Residue replacements in a minibinder against a Nitrosomonas F5/8 type C domain-containing protein

Target, the Nitrosomonas protein or possibly one domain of it: MANNVEIGISWKCKCDLDLYARAVPKAQVLYYAEPLSEHGQYWKDYRDAPDATKGYETISFNVPLDLKTLLIAINFYEGDAPQGVSGEIHLSVDGQVYASAFQIKATKGNQGKDIVGTVNSGRSTTHSILIDPLHIVGLK

Starting binder, 93 residues: DEADKLGDEAYEVLIEGLANVYDPEVDSTDFFQAQLPLNRKMYNLRQKYAGKSYEEKAAAYEQFMEDNFKELEDSMTPEQKARFDELMERLRQ

Here is the predicted structure of the unmutated complex.
């Protein structure tokens, strides 16, 4: 059980990626369209999209949660990436920071259709990947 | 809520300033670590003032933003400073 968990992603392409997280099964998924819940907050990705060659997004959980129930997903929303999108994900667990790489193999964004449903399914797709927080912290 | 929207916009300018100090592409870990306390303070402020009047929220946002702006203003572009000042003026109205 962690008292504070923060998630950040960064990437290096003219691509729009979106971060999603759900604290426990059936909880509200935090993301750009529903950025605030009783568990935490999604922080708006700044970057001027027309000329951005990099991006970042974060989600903060400020209530106790269990990494075993935490669901994290990244979706490739918009852009062209002939070789897919590579990036970094950071996880802060009670102040201890962990990092890992991620890759999305899709070469074009999916325009965000029905992503919350896909995230809640617990299954990766070509455009939406799940990140296991236990792998990031080295417990799996 | 209009105070929350202005607060969010001002926060975004602060994060732009932070990105001038720690480049998210090159210093991704440092950038991530530096924004954590800002995110935490902003979330706590929003929760503390949920349901309060515009005037109460605006005063809280102004104080938070000014305190953090002073640490970042030397790294901001003139355009970022101008937008921050505009948002602060709107909060005061």
């Amino acid at each position: 059980m962690a008292n504070n968990v923060e998630i950040g992603i960064s990437w290096k392409c003219k691509c729009d990626l979106d971060l999603y997280a759900r604290a426990v099964p059936k909880a509200q998924v935090l993301y750009y369209a529903e950025p605030l819940s009783e568990h935490g907050q999604y922080w708006k990705d700044y970057r001027d999209a027309p000329d951005a060659t990099k991006g970042y997004e974060t989600i903060s959980f400020n209530v106790p949660l269990d990494l075993k129930t935490l669901l994290i997903a990244i979706n490739f929303y918009e852009g062209d990436a002939p070789q897919g999108v590579s990036g970094e994900i950071h996880l802060s667990v009670d102040g201890q920071v962990y990092a890992s790489a991620f890759q999305i193999k899709a070469t074009k964004g999916n325009q965000g259709k029905d992503i919350v449903g896909t995230v809640n399914s617990g299954r990766s797709t070509t455009h939406s990947i799940l990140i296991d927080p236990l792998h990031i912290v080295g417990l799996k | 809520d209009e105070a929350d929207k202005l607060g969010d916009e001002a926060y975004e300018v602060l994060i732009e300033g932070l990105a001038n100090v720690y480049d998210p592409e090159v210093d991704s870990t440092d950038f991530f670590q530096a924004q954590l306390p800002l995110n935490r303070k902003m979330y706590n402020l929003r929760q503390k003032y949920a349901g309060k009047s515009y005037e109460e929220k605006a005063a809280a946002y102004e104080q938070f933003m000014e305190d953090n702006f002073k640490e970042l203003e030397d790294s901001m572009t003139p355009e970022q400073k101008a937008r921050f000042d505009e948002l602060m003026e709107r909060l005061r109205q």

The site is a set of β-strands and their flanking loops. Binder helix 2 lies across the strands, reaching target E88, H90 and V97, while helix 1 meets target W43, Y46 and Y56. The loop between these helices faces target K12 and K54. Every structure and binding effect described here is a computational prediction, not a measurement.

Trial 1. As a result of S28→N, much of the predicted affinity is lost. Binder S28, in helix 2, hydrogen-bonds to target E88, while the variant cannot be placed reliably. Asparagine can also form hydrogen bonds, so its greater size may be the problem. The starting design remains the incumbent, the best design so far.

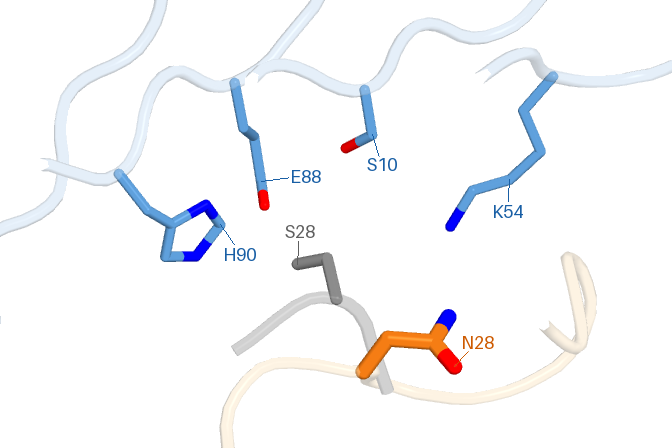
S28→N, with the old side chain gray, the new one orange and target S10, K54, E88 and H90 blue. Each close-up shows one of several predicted models, with close polar atoms joined by dashes; the text follows the consensus of the predictions, so the two can differ.

Trial 2. The predicted effect of E16→D with F32→M is sharply reduced target engagement. Binder E16 rests against target Y46, and F32 nestles among target E6, I7, G8, H90, L91, S92 and V97. No dependable complex emerges. Losing the aromatic ring is a plausible cause, but the two replacements are not separated.

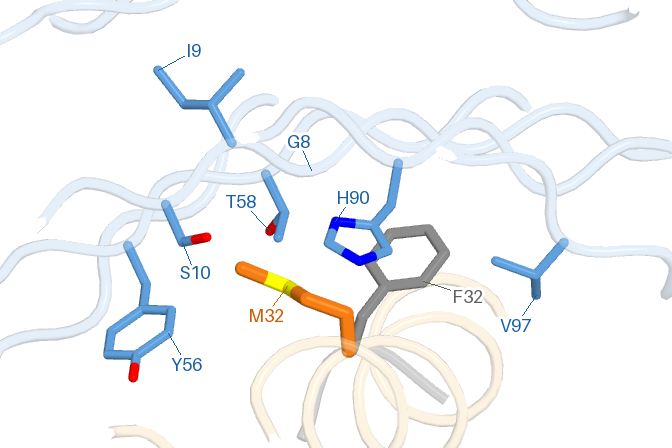
F32→M among target G8, Y56, T58, H90 and V97.

Trial 3. Together, E16→I and Y43→Q render the modelled binder less sticky toward the target. In the incumbent, binder E16 touches target Y46, and Y43 in helix 2 lies against target L36, G40, Q41 and N62. The variant's position is uncertain, and neither replacement can be singled out.

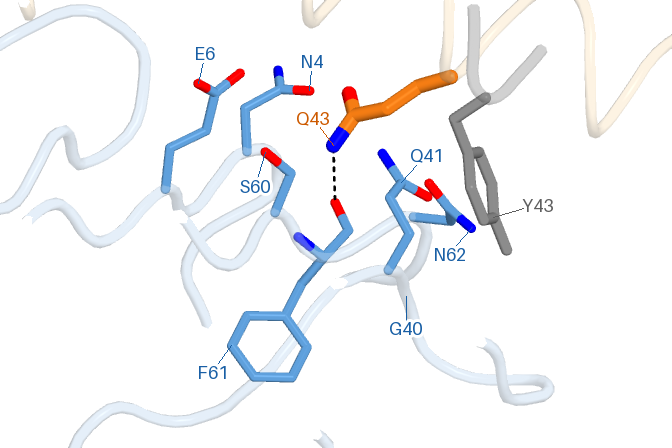
Y43→Q near target G40, Q41 and N62.

Trial 4. As for M42→A with Q47→E, both in helix 2, the binder is predicted to bind about as well as before. Alanine keeps methionine's contact with target W43, and position 47 gives up only a glancing touch on target L36, suggesting that neither original side chain contributes much. The incumbent stays.

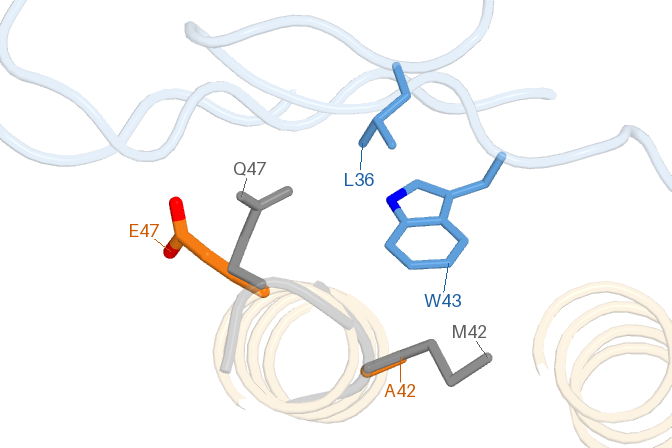
M42→A and Q47→E with target L36 and W43.

Trial 5. The Y43→F variant is expected to bind about as strongly as the incumbent and is not kept. Phenylalanine covers the same target residues, L36, G40, Q41 and N62, so the tyrosine hydroxyl seems dispensable in this pose.

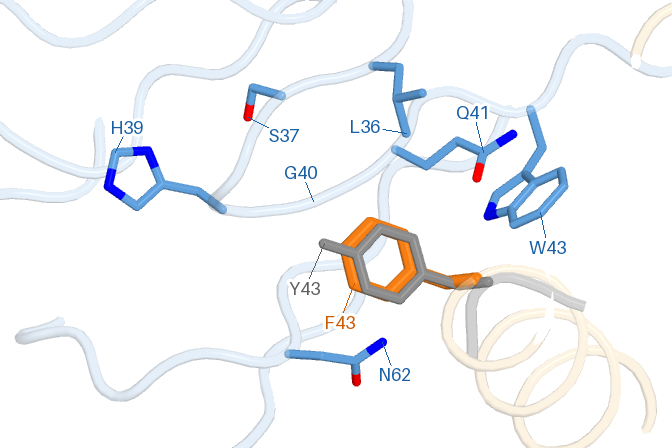
Y43→F beside target L36, G40, Q41 and N62.

Trial 6. F32→L appears to impair predicted binding severely, leaving no trustworthy pose. Leucine is hydrophobic too, but probably cannot match the flat ring's fit over target G8, where the lack of a side chain leaves room beside H90 and V97.

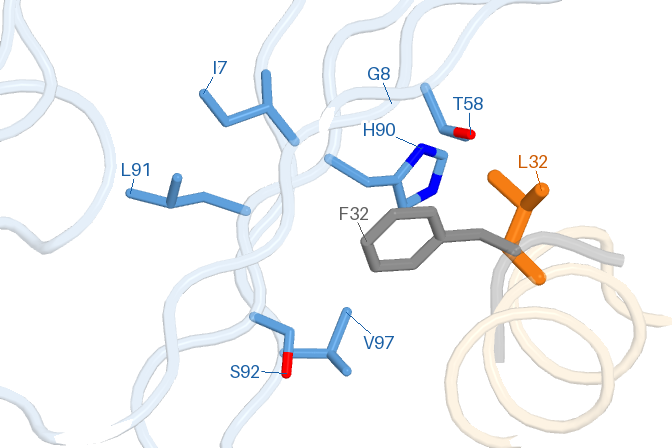
F32→L, laid onto the earlier pose, with target G8, H90, S92 and V97.

Trial 7. As a result of L36→D, predicted affinity is lost. Binder L36, in helix 2, leans on target E6. The variant has no reliable placement, but a carboxylate here would plausibly repel that glutamate as well as removing nonpolar surface.

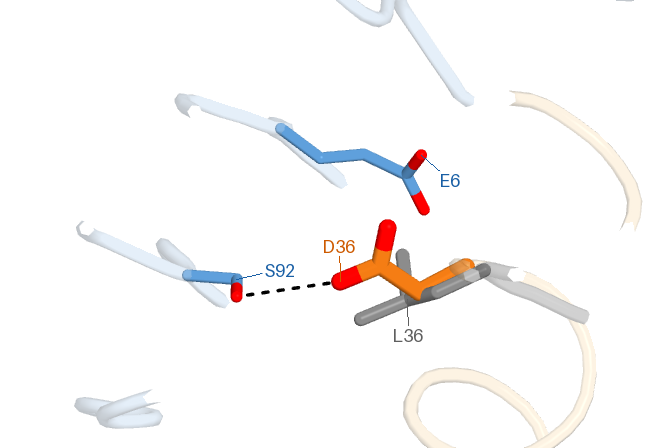
L36→D with target E6 and S92.

Trial 8. The computed effect of S28→W is greatly reduced engagement, with no convincing bound arrangement. Tryptophan probably cannot fit where serine reaches target E88, which agrees with the result for asparagine.

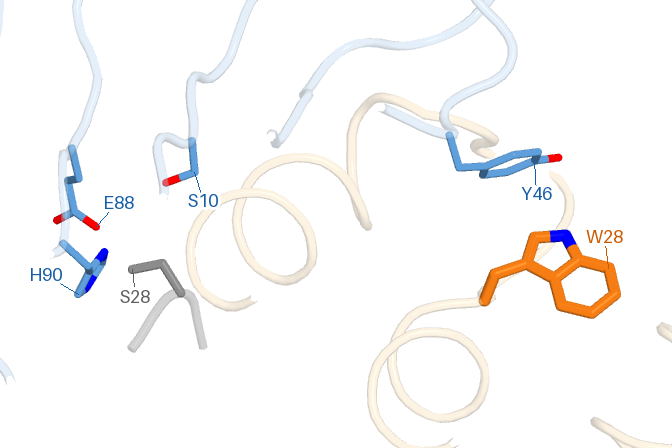
S28→W, laid onto the earlier pose, near target S10, Y46, E88 and H90.

Trial 9. D23→Q leaves the modelled binder about as sticky as before and is not kept. This loop position loses its salt bridge to target K54, but binder E25 forms one with the same lysine, which may compensate.

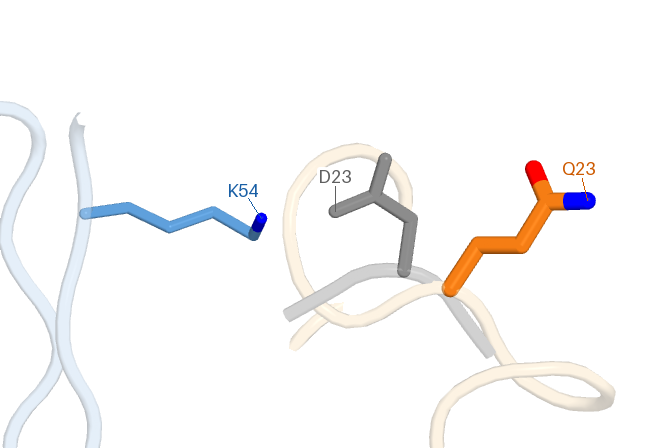
D23→Q with target K54.

Trial 10. As for E25→T, the binder ends up with better predicted binding, and this variant becomes the incumbent. Glutamate touches target K12, whereas threonine settles against K54. The pose shifts: binder Y11 gains contact with target Q41, and I15 and E16 with target W43, while the bridge from binder D23 to target K54 breaks. The benefit may come from this wider repositioning.

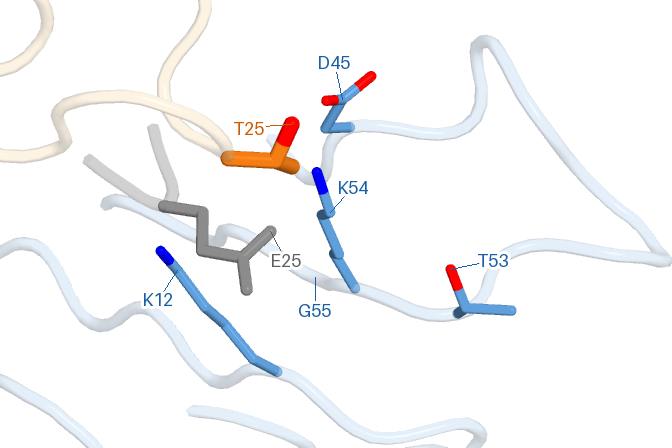
E25→T near target K12, D45 and K54.

Trial 11. The variant with D23→E and T25→G is predicted to bind far less strongly and cannot be confidently positioned. In the incumbent, binder D23 pairs with target R47 close to acidic D45, and T25 touches target K54. A longer acid could upset that charge balance, and glycine could loosen the loop.

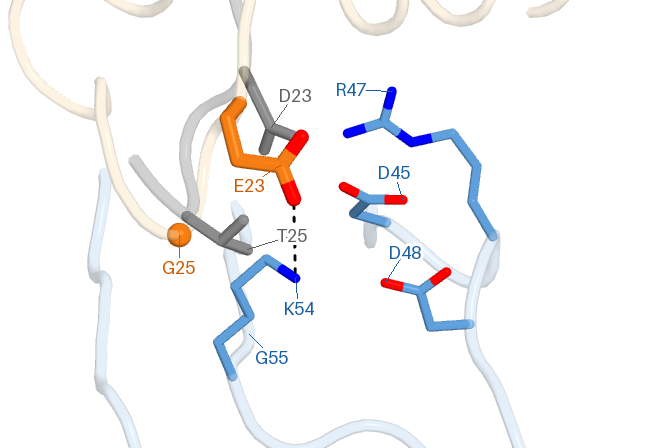
D23→E and T25→G with target D45, R47 and K54.

Trial 12. Y11→R appears to improve predicted binding and is carried forward. In helix 1, tyrosine's packing against target Q41 and W43 gives way to a hydrogen bond from arginine to Q41. A long polar side chain may suit this partly polar patch, although binder Q35 loses its hold on target T58.

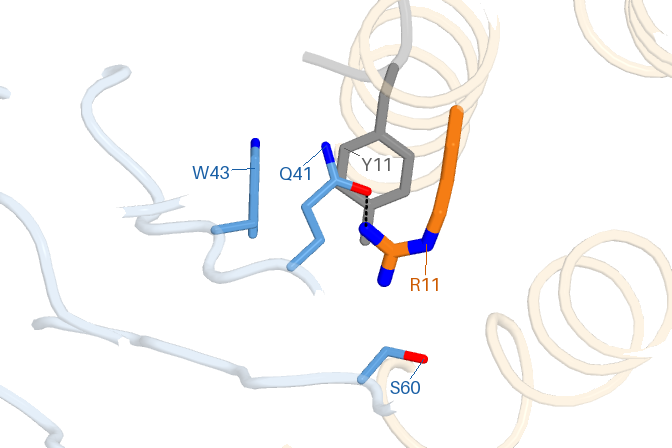
Y11→R with target Q41, W43 and S60.

Trial 13. As a result of R11→I, computed affinity falls. Isoleucine touches target W43 but cannot hydrogen-bond to Q41. Binder R40 regains bonds to target N4 and E6 without making up the difference, which suggests that nonpolar contact alone serves position 11 less well.

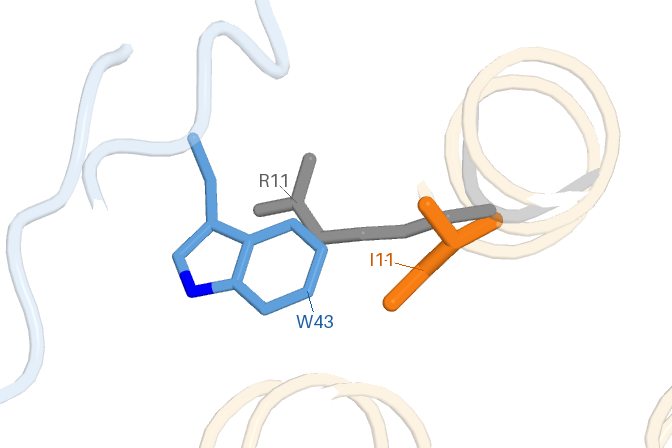
R11→I beside target W43, with the old binder laid onto the new pose.

Trial 14. The predicted effect of R40→E is a steep drop in engagement, with no dependable pose. In the incumbent, this helix 2 arginine only grazes target N4, E6, D94 and G95. Charge acts at a distance, however, so E6 and D94 probably repel the new glutamate.

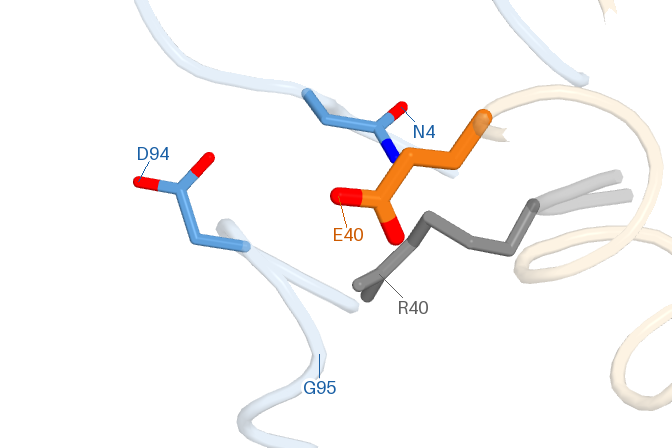
R40→E, laid onto the earlier pose, near target N4, D94 and G95.

Trial 15. E12→S and E89→R render the modelled binder much stickier, and both enter the incumbent. Binder E12 merely brushes target Q41 and W43, whereas S12 lies against target Y46 and hydrogen-bonds to its backbone. The pose shifts, bringing binder D8, E9 and I15 to target Q41, Y46 and Y56, respectively. The small serine may let helix 1 seat better. Position 89, in helix 4, makes no lasting contact before or after, but its contribution cannot be excluded.

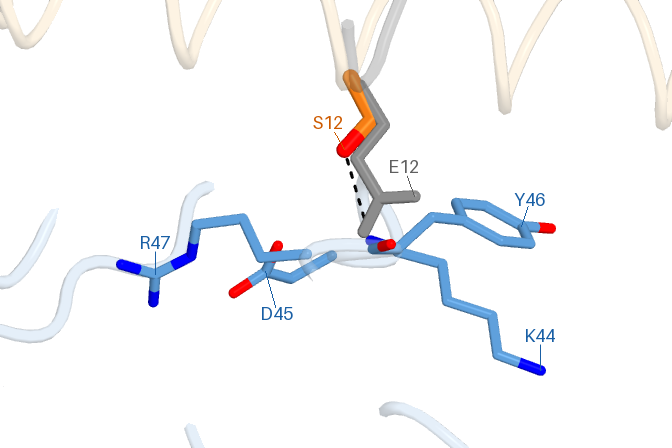
E12→S near target K44, D45, Y46 and R47, with the old binder laid onto the new pose.

Trial 16. As for D8→I, the binder is expected to bind worse. Aspartate's hydrogen bond to target Q41 is traded for packing against target L36 and W43, and binder S12 switches from the backbone of target Y46 to that of K44. The added nonpolar contact seemingly does not repay the disturbance to helix 1's hydrogen bonds.

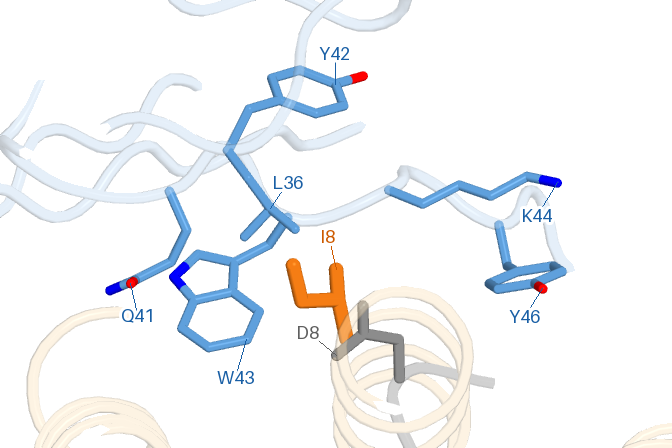
D8→I among target L36, Q41, W43, K44 and Y46.

Trial 17. The variant with R11→K and Y43→F is predicted to bind much less strongly. Binder R11 now rests on target W43, whereas lysine hydrogen-bonds to Q41 and S60. Binder F43 keeps target N62 and adds N4, V63 and P64. The pose shifts, and binder D8, E9 and S12 lose interactions gained in trial 15. The neutral trial 5 casts suspicion on lysine, but it involves a different incumbent and cannot settle the matter.

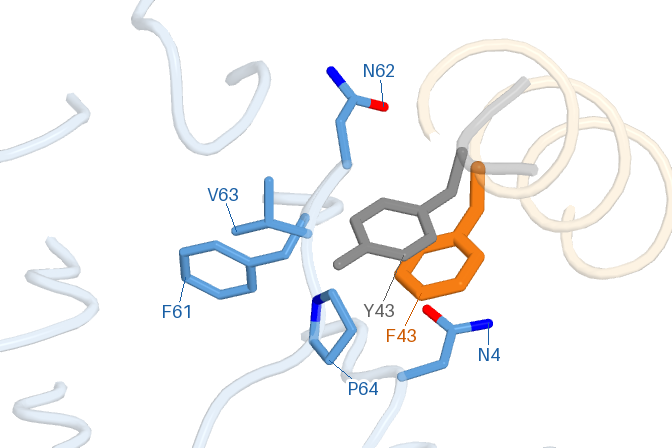
Y43→F near target N4, N62, V63 and P64, with the old binder laid onto the new pose.

Trial 18. S28→G appears to have little effect on predicted binding, and the incumbent stays. Glycine gives up the hydrogen bond to target E88 and only skims E88 and H90. Set beside asparagine and tryptophan, this suggests that small size matters more here than the bond.

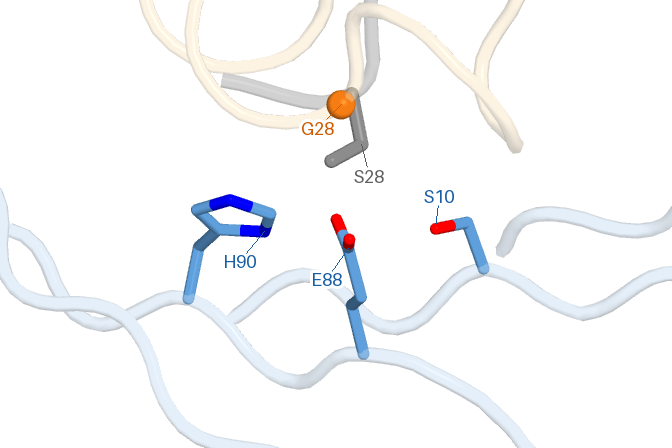
S28→G with target S10, E88 and H90.

Trial 19. As a result of R11→L, a great deal of predicted affinity is lost. Leucine touches target W43 as arginine does, yet binder D8 and S12 lose their hydrogen bonds to target Q41 and Y46, and E9 leaves Y46. Arginine may help seat helix 1, though its own contact does not explain how.

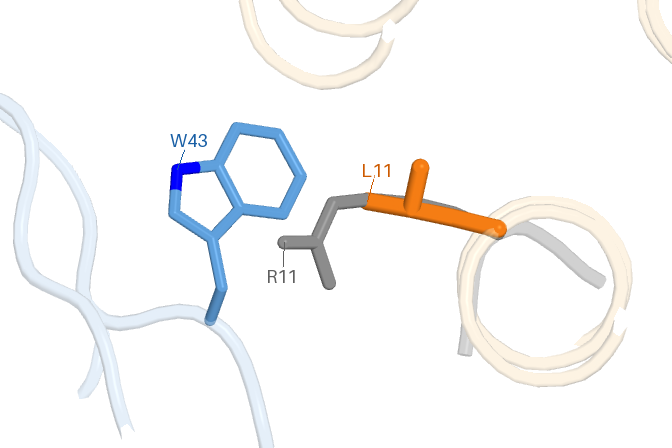
R11→L beside target W43.

The best design overall comes from trial 15. It carries Y11→R, E12→S, E25→T and E89→R, has a confidently modelled interface, and is predicted to bind far better than the starting binder.

Final binder: DEADKLGDEARSVLIEGLANVYDPTVDSTDFFQAQLPLNRKMYNLRQKYAGKSYEEKAAAYEQFMEDNFKELEDSMTPEQKARFDELMRRLRQ

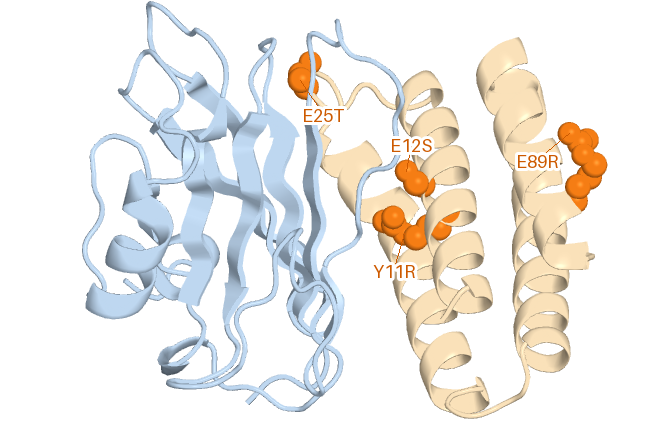
The final complex, with the target pale blue, the binder pale orange and side chains that differ from the start as orange spheres.

Against this target, the predictions favor phenylalanine at binder position 32, lying over the strands around target G8, H90 and V97, and a small serine or glycine at 28. They favor keeping binder L36 and R40 over placing acids near target E6 and D94. Further along helix 2, the starting design tolerates A42 with E47, or phenylalanine at 43. In the loop, threonine at 25, against target K54, is preferred to glutamate.

On helix 1, the favored set is polar: D8 bonding to target Q41, R11 against target W43, and S12, tested only together with R89, at the backbone of target Y46. Binder I15, A19, P24 and F31 pack around target Y56, though no trial tests them. The predictions argue against larger side chains at 28, leucine at 32, acids at 36 or 40, and branched nonpolar side chains at 8 or 11, even where these touch target W43.